# Antibody swaps against a penicillin-binding protein transpeptidase domain

The target was a penicillin-binding protein transpeptidase domain-containing protein from the Parcubacteria group.

Target sequence: MSVAVAAKTGTAQVPKKGCSDCYNIWISAFAPYEDPKIVLIIMLEDVEGKLSGVVVPVAKEILNWYFSK

Starting Fv, with heavy (HC) and light (LC) chains each numbered sequentially: VH: EVQLVESGGGVVQPGRSLRLSCAASGFTLNKYPTHWVRQAPGKGLEWVAVINGPAGLIYYADSVKGRFTISRDNSKSTLYLQMNNLRAEDTAVYYCARQPIVETGGIPEFQDYFDYWGQGTLVTVSS VL: QSVLTQPPSVSAAPGQKVTISCSGSSSNIGINDVSWYQQLPGTAPKLLIYDNNERPSGIPDRFSGSKSGTSATLGITGLQTGDEADYYCGTSEDSFGSRVFGGGTKLTVL

Co-folded model of the target and the binder:
């Protein structure tokens, strides 16, 4: 990634029928880290298993797009 | 070796000012969020302020907004807390603390804990 | 008044076990990881548990942590007199700003 990013993830367990191990997964990100121009917040709803890292690639793809054009 | 060393505490009268310093070594100060946390005698820990990363984003607890100013001098690797209009309730040991950054998928991720603390410096606000 | 709620004190005999609870809300513990700090008398806090259940190097495995919903628990087994200390839970309230702590729990080993 050509632009430095700062991020914070969060994971909240949610009750859901048929899924005893489901989570809402959050990322809050700002970029560039040195002089922020954009804040990005993404939530993935009802993710099975605690996979907080899955939201990171999504955020990277969006920010790469934003700063490339 | 990461170290944080606070100084500048003392006894002051209400309404006066005091500036605390936190000398940081073993890491690049402006790459990590660094915080002030205080503890009144016989009481618990209370978060006070943070200055974040190279951009220097700053946040304060409501109890100190408008009276306290966090700052840093990266060339001296020193964090500061300027405390104005001091009150008896500001009496506490003041700690500086580092919030780690961990890379996840190539992105620096802010963490929910403090990995290093200084030894603290006592501020007493008393007539 | 602390944002996170801990019992003010707990006690047990050497060799026994204790748990210390930490109760928060959806805005802090519910979404963020919990850390625990040990403060021995006259000293600064020291990181004991991070990421809910991880131990830093040098912390023995008789210290453990867990999180469920908006609550967290510190477990200490094989109690030793050197474990007498104040214990604090902590977490984030904001992504990049404020942090919150429990009111602290004094552990006495009788």

Every structure here is a model, and every gain, loss or neutral effect was computed rather than measured.

## Trial 1: HC G106W/LC N32Y

HC G106, in CDR-H3, grazed target K60, while LC N32, in CDR-L1, hydrogen-bonded to target K8. The predicted effect of the pair was strongly negative, and the starting design stayed. No reliable complex emerged. Either aromatic ring could have crowded the interface.

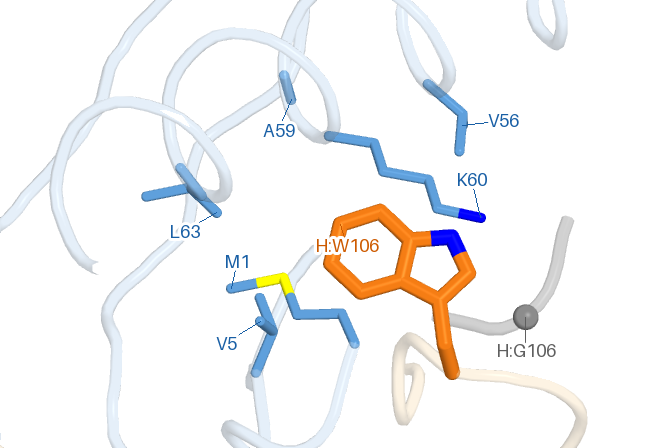
HC G106W near target V5, V56 and K60, with the old side chain gray, the new one orange and target residues blue. Here and below, any dashes link polar atoms that lie close in one sampled model; the discussion ignores those that don't recur across predictions.

## Trial 2: HC N52I

HC N52, in CDR-H2, had no consistent contact with the target. The predicted effect was neutral, and the swap was not kept. Isoleucine found no partner either, and although HC F110 came off target K8, that seemed to cost little.

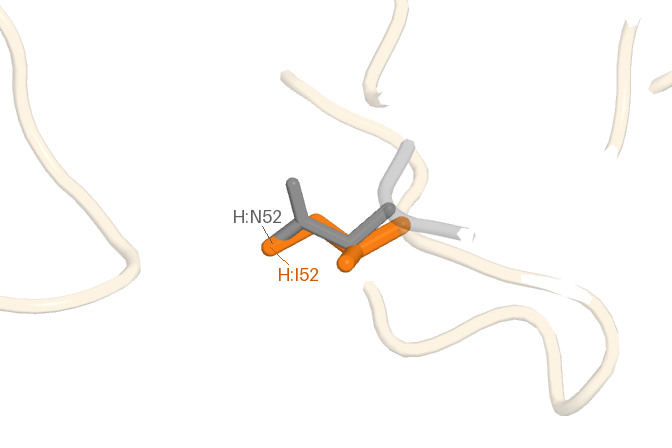
HC N52I, with no target residue close enough to draw.

## Trial 3: LC F96N

LC F96, in CDR-L3, lay against target strand residues A7, K8, S28 and F30. Asparagine had a large negative predicted effect and was dropped. The binder could no longer be placed with confidence, probably because a small polar amide cannot cover the surface that a phenyl ring does.

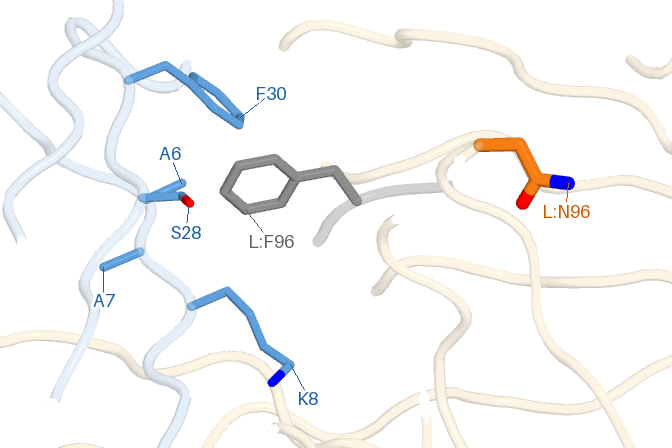
LC F96N laid onto the earlier pose, beside target A7, K8, S28 and F30.

## Trial 4: LC D94G

LC D94, also in CDR-L3, made no steady target contact. The predicted effect was negative, so aspartate stayed. The pose became uncertain, which direct contacts do not explain. Glycine may have loosened the loop that presents LC S95 and F96.

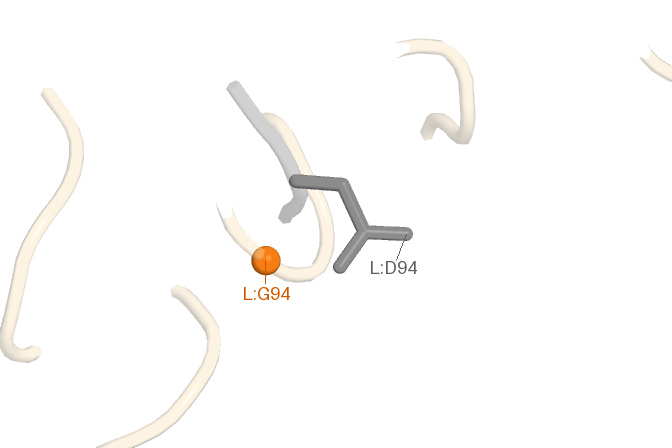
LC D94G, with no target residue within drawing range.

## Trial 5: HC G105L/F110T

In CDR-H3, HC G105 made a backbone hydrogen bond to target K60. HC F110 paired its backbone with target A7 and rested against K8 and Y33. Together the swaps had a strongly negative predicted effect and were discarded. With no dependable pose, I could not tell whether added bulk at 105 or the missing ring at 110 mattered more.

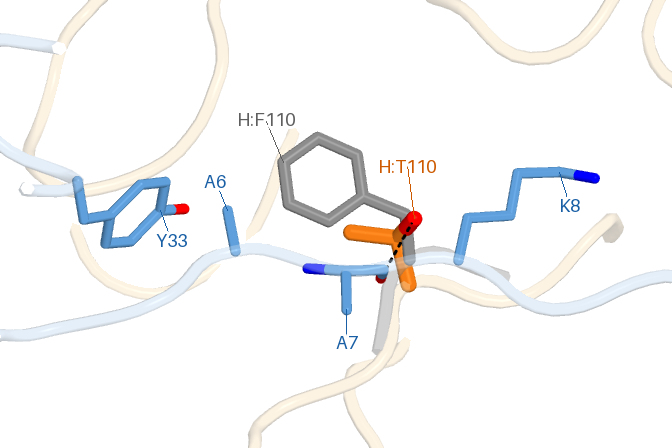
HC F110T beside target A6, A7, K8 and Y33.

## Trial 6: LC F96P

This swap again replaced the LC ring covering target A7, K8, S28 and F30. The predicted effect was sharply negative, and phenylalanine stayed. No convincing complex formed. Proline is nonpolar but short and restricts the backbone, so hydrophobicity alone was apparently insufficient.

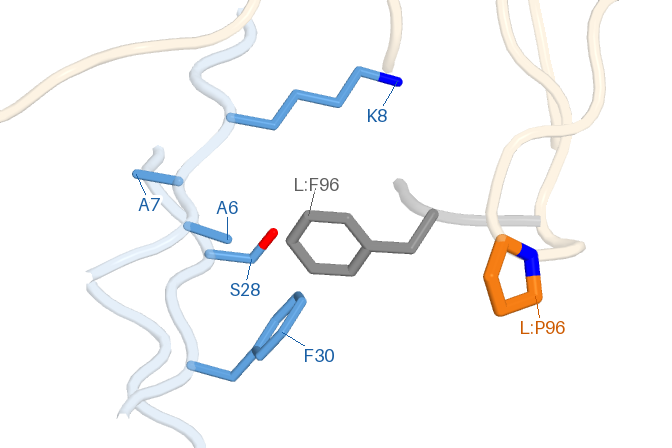
LC F96P beside target A7, K8, S28 and F30.

## Trial 7: HC G53S

HC G53, in CDR-H2, just brushed target Y33. Serine was set aside after a negative predicted effect. The model gave no trustworthy pose; perhaps this position has little room for a side chain, or needs a backbone shape that suits glycine.

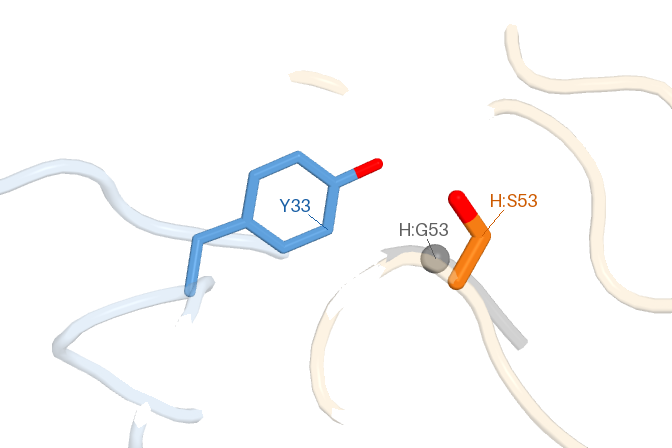
HC G53S next to target Y33.

## Trial 8: HC G53M/LC F96Y

HC G53 skimmed target Y33, and LC F96 covered the patch around target F30. The predicted effect was negative by a wide margin, leaving the starting design as the best so far. The pose was again unresolved. Tyrosine preserved the ring, but its hydroxyl could not be judged separately from the methionine.

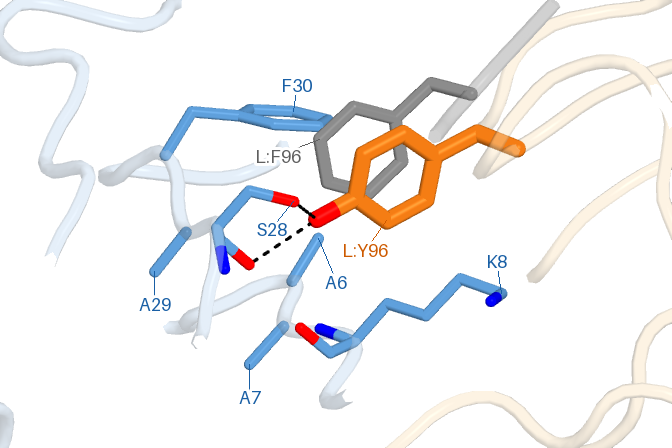
LC F96Y beside target A7, K8, S28, A29 and F30.

## Trial 9: HC E109I

HC E109, in CDR-H3, both hydrogen-bonded to target T9 and packed against it. The predicted effect was positive, and this became the best design so far. Isoleucine kept the packing without the hydrogen bond. LC F96 gained target A6, while HC A55, I107 and F110 lost contact with target P36, V5 and K8, respectively. A branched hydrocarbon probably suited this spot because it avoids the cost of partly burying a charge.

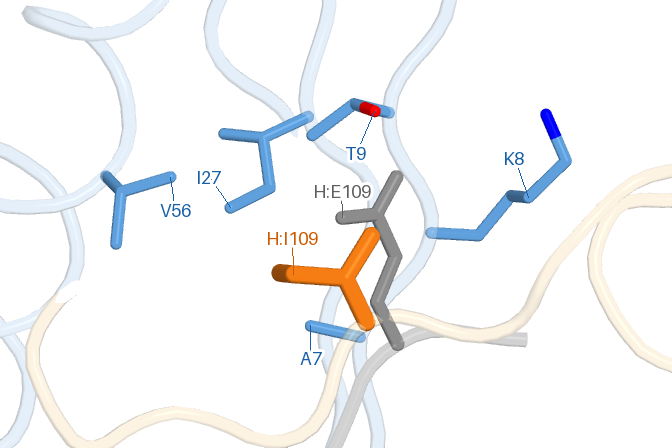
HC E109I among target A7, K8, T9, I27 and V56.

## Trial 10: HC Y32K/LC S95P

HC Y32, in CDR-H1, had no stable target contact. LC S95 leaned on target K8 and hydrogen-bonded to S28. The pair had a positive predicted effect and was carried forward with HC E109I.

The lysine stayed clear of the target, whereas the proline packed against both K8 and S28. HC P108 made contact with target V5, and LC I31 with G10. Proline may have steadied CDR-L3, although neither swap was tried alone.

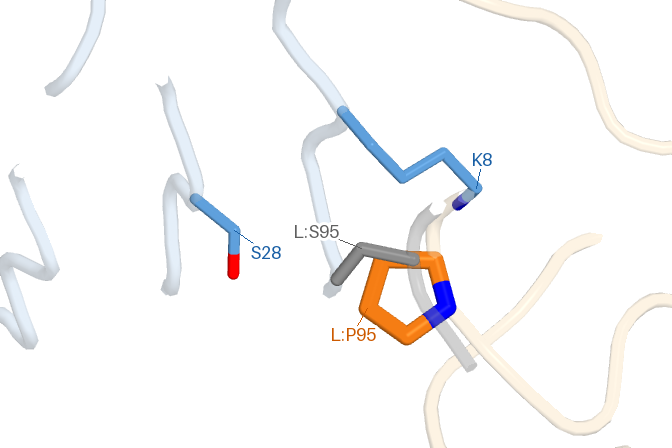
LC S95P against target K8 and S28.

## Trial 11: HC P54Q/F110H

HC P54, in CDR-H2, sat against target loop residues Y33 and E34. HC F110 now touched target A6 and still paired with A7. A large negative predicted effect ruled the pair out. No credible pose remained; both swaps put polar groups where nonpolar rings had packed, and either could have been responsible.

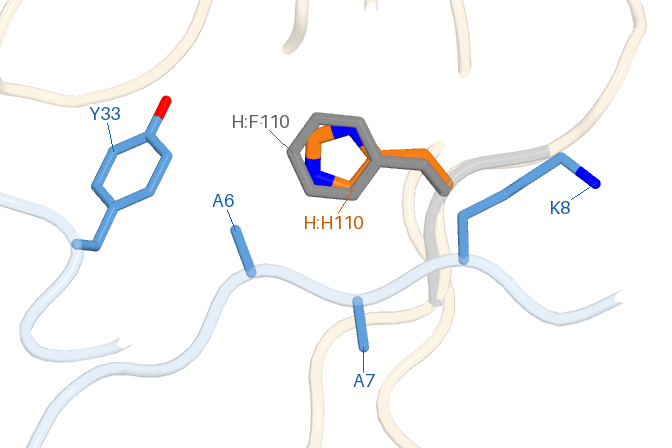
HC F110H laid onto the earlier pose, near target A6, A7, K8 and Y33.

## Trial 12: HC G106W

HC G106, still only grazing target K60, was this time changed alone. The predicted effect was strongly negative, so glycine stayed. Tryptophan reached target M1 and K60, but the HC G105 hydrogen bond to K60 and the LC I31 contact with target G10 disappeared. The indole seemingly gained its contacts by disturbing the surrounding fit.

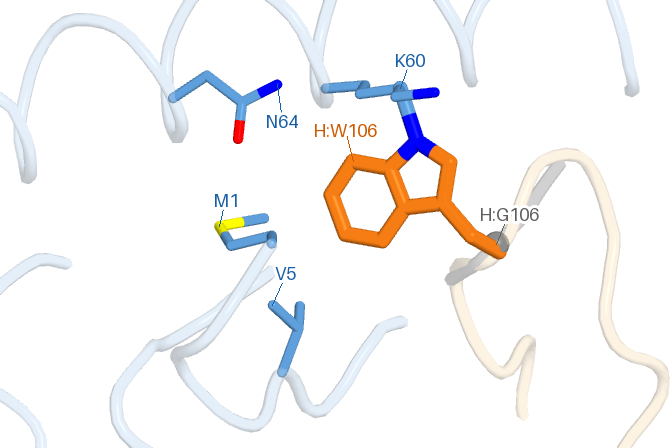
HC G106W among target M1, V5, K60 and N64.

## Trial 13: HC T104I/LC P95K

HC T104, in CDR-H3, lightly touched V56 on the target helix, and LC P95 packed against target K8 and S28. The predicted effect was heavily negative, and neither swap was kept.

Isoleucine settled on V56, HC A55 gained target Y33, and HC I109 gained K8. However, the lysine found no steady partner, LC I31 lost target G10 and its backbone bond to T11, and LC F96 left S28. I suspected that a long, positive side chain near target K8 had dislodged the light chain, but the pairing left that unproven.

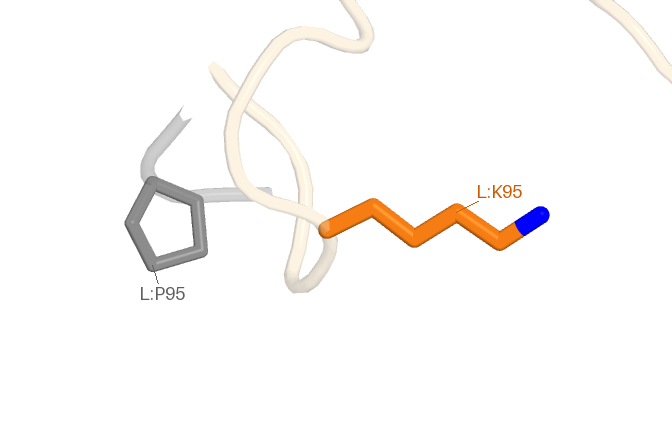
LC P95K, with the old binder laid onto the new pose and no target residue close enough to draw.

## Trial 14: HC P54M/D112W

HC P54 rested on target Y33 and E34, while HC D112, in CDR-H3, formed a salt bridge with target K8. This pair was dropped for a large negative predicted effect. The complex could not be modelled confidently. Losing either proline's rigidity or the lysine's charge partner could account for that.

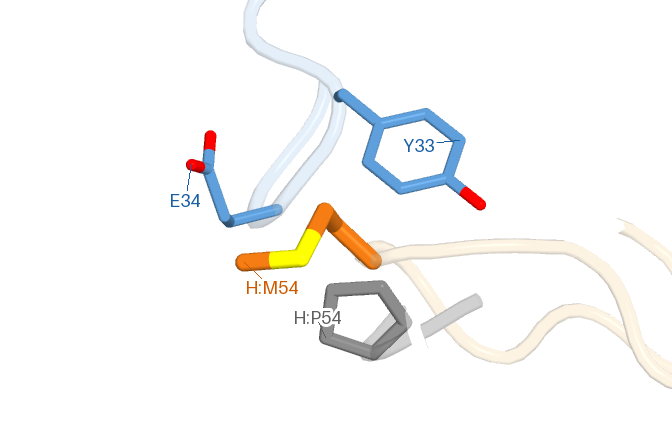
HC P54M laid onto the earlier pose, beside target Y33 and E34.

## Trial 15: HC P108Y

HC P108, in CDR-H3, packed on target V5 and paired its backbone with A7. Tyrosine had a positive predicted effect and joined the best design so far.

It packed against target A4 and Y33, kept the A7 pairing and added a backbone bond to V5. HC G106 also paired with V5, while HC G53 lost a backbone bond to Y33 and HC I109 left target T9. Unlike proline, tyrosine has a backbone NH to donate, which probably let CDR-H3 extend its pairing along the target strand.

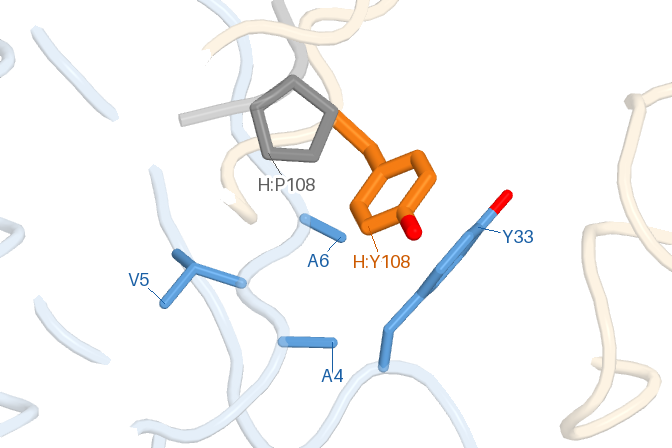
HC P108Y beside target A4, V5, A6 and Y33.

## Trial 16: HC G105D

HC G105 held target K60 through a backbone hydrogen bond. The predicted effect of aspartate was essentially nil, and glycine was retained. A salt bridge to K60 replaced that bond, and HC I107 regained target V5. The charge pair may merely have repaid the cost of shedding water and losing the earlier bond.

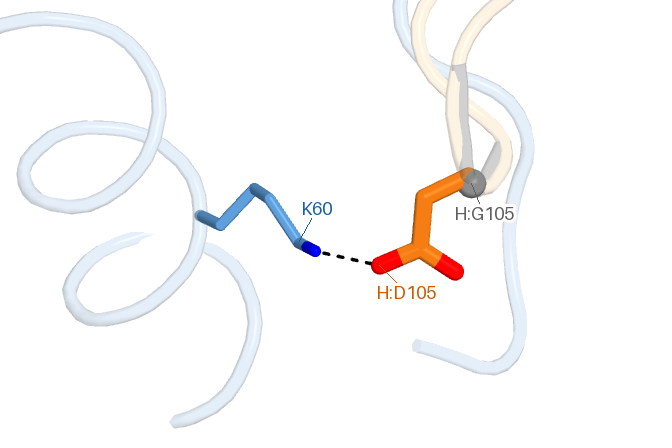
HC G105D next to target K60.

## Trial 17: HC G53M/G106T

HC G53 lay at the edge of target Y33, and HC G106 paired with the backbone of target V5. The predicted effect was negative, so both glycines stayed. Methionine packed on Y33. Threonine kept the V5 pairing, touched target S2 and hydrogen-bonded to the V3 backbone, but HC G105 lost its bond to K60. Strain at either former glycine could have outweighed the added contacts.

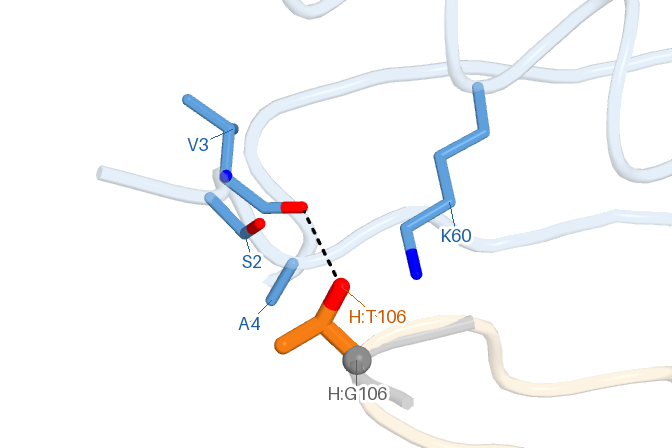
HC G106T among target S2, V3, A4 and K60.

## The best design

The best design came from trial 15 and carried HC Y32K/P108Y/E109I and LC S95P. Its predicted gain over the start was large, and its interface was modelled with confidence.

Final sequence: VH: EVQLVESGGGVVQPGRSLRLSCAASGFTLNKKPTHWVRQAPGKGLEWVAVINGPAGLIYYADSVKGRFTISRDNSKSTLYLQMNNLRAEDTAVYYCARQPIVETGGIYIFQDYFDYWGQGTLVTVSS VL: QSVLTQPPSVSAAPGQKVTISCSGSSSNIGINDVSWYQQLPGTAPKLLIYDNNERPSGIPDRFSGSKSGTSATLGITGLQTGDEADYYCGTSEDPFGSRVFGGGTKLTVL

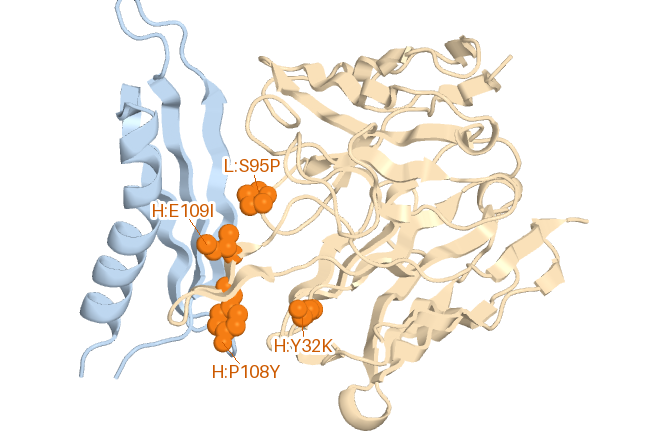
The final complex, with the target pale blue, the binder pale orange and side chains differing from the start as orange spheres.

## What this target wants

The predictions favored a CDR-H3 that paired with the target strand at V5 and A7, through the backbones of HC G106, Y108 and F110. Tyrosine at HC 108 supplied both an NH and a ring for target A4 and Y33. Isoleucine was preferred over glutamate at HC 109, and finally joined HC I107 against target V56.

On the light chain, the models favored phenylalanine at 96, covering target A6 to K8, S28 and F30, with a compact proline at 95 beside it. LC I31 held target G10, T11 and W26. Target K8 kept polar partners in HC D112 and LC N32, and HC P54 and F110 packed on target Y33, though these positions were changed only in pairs.

The predictions argued against shrinking LC F96, putting glycine at LC 94, or adding side chains at HC G53 and G106. Extra contacts alone, even a salt bridge to target K60, did not ensure better predicted binding.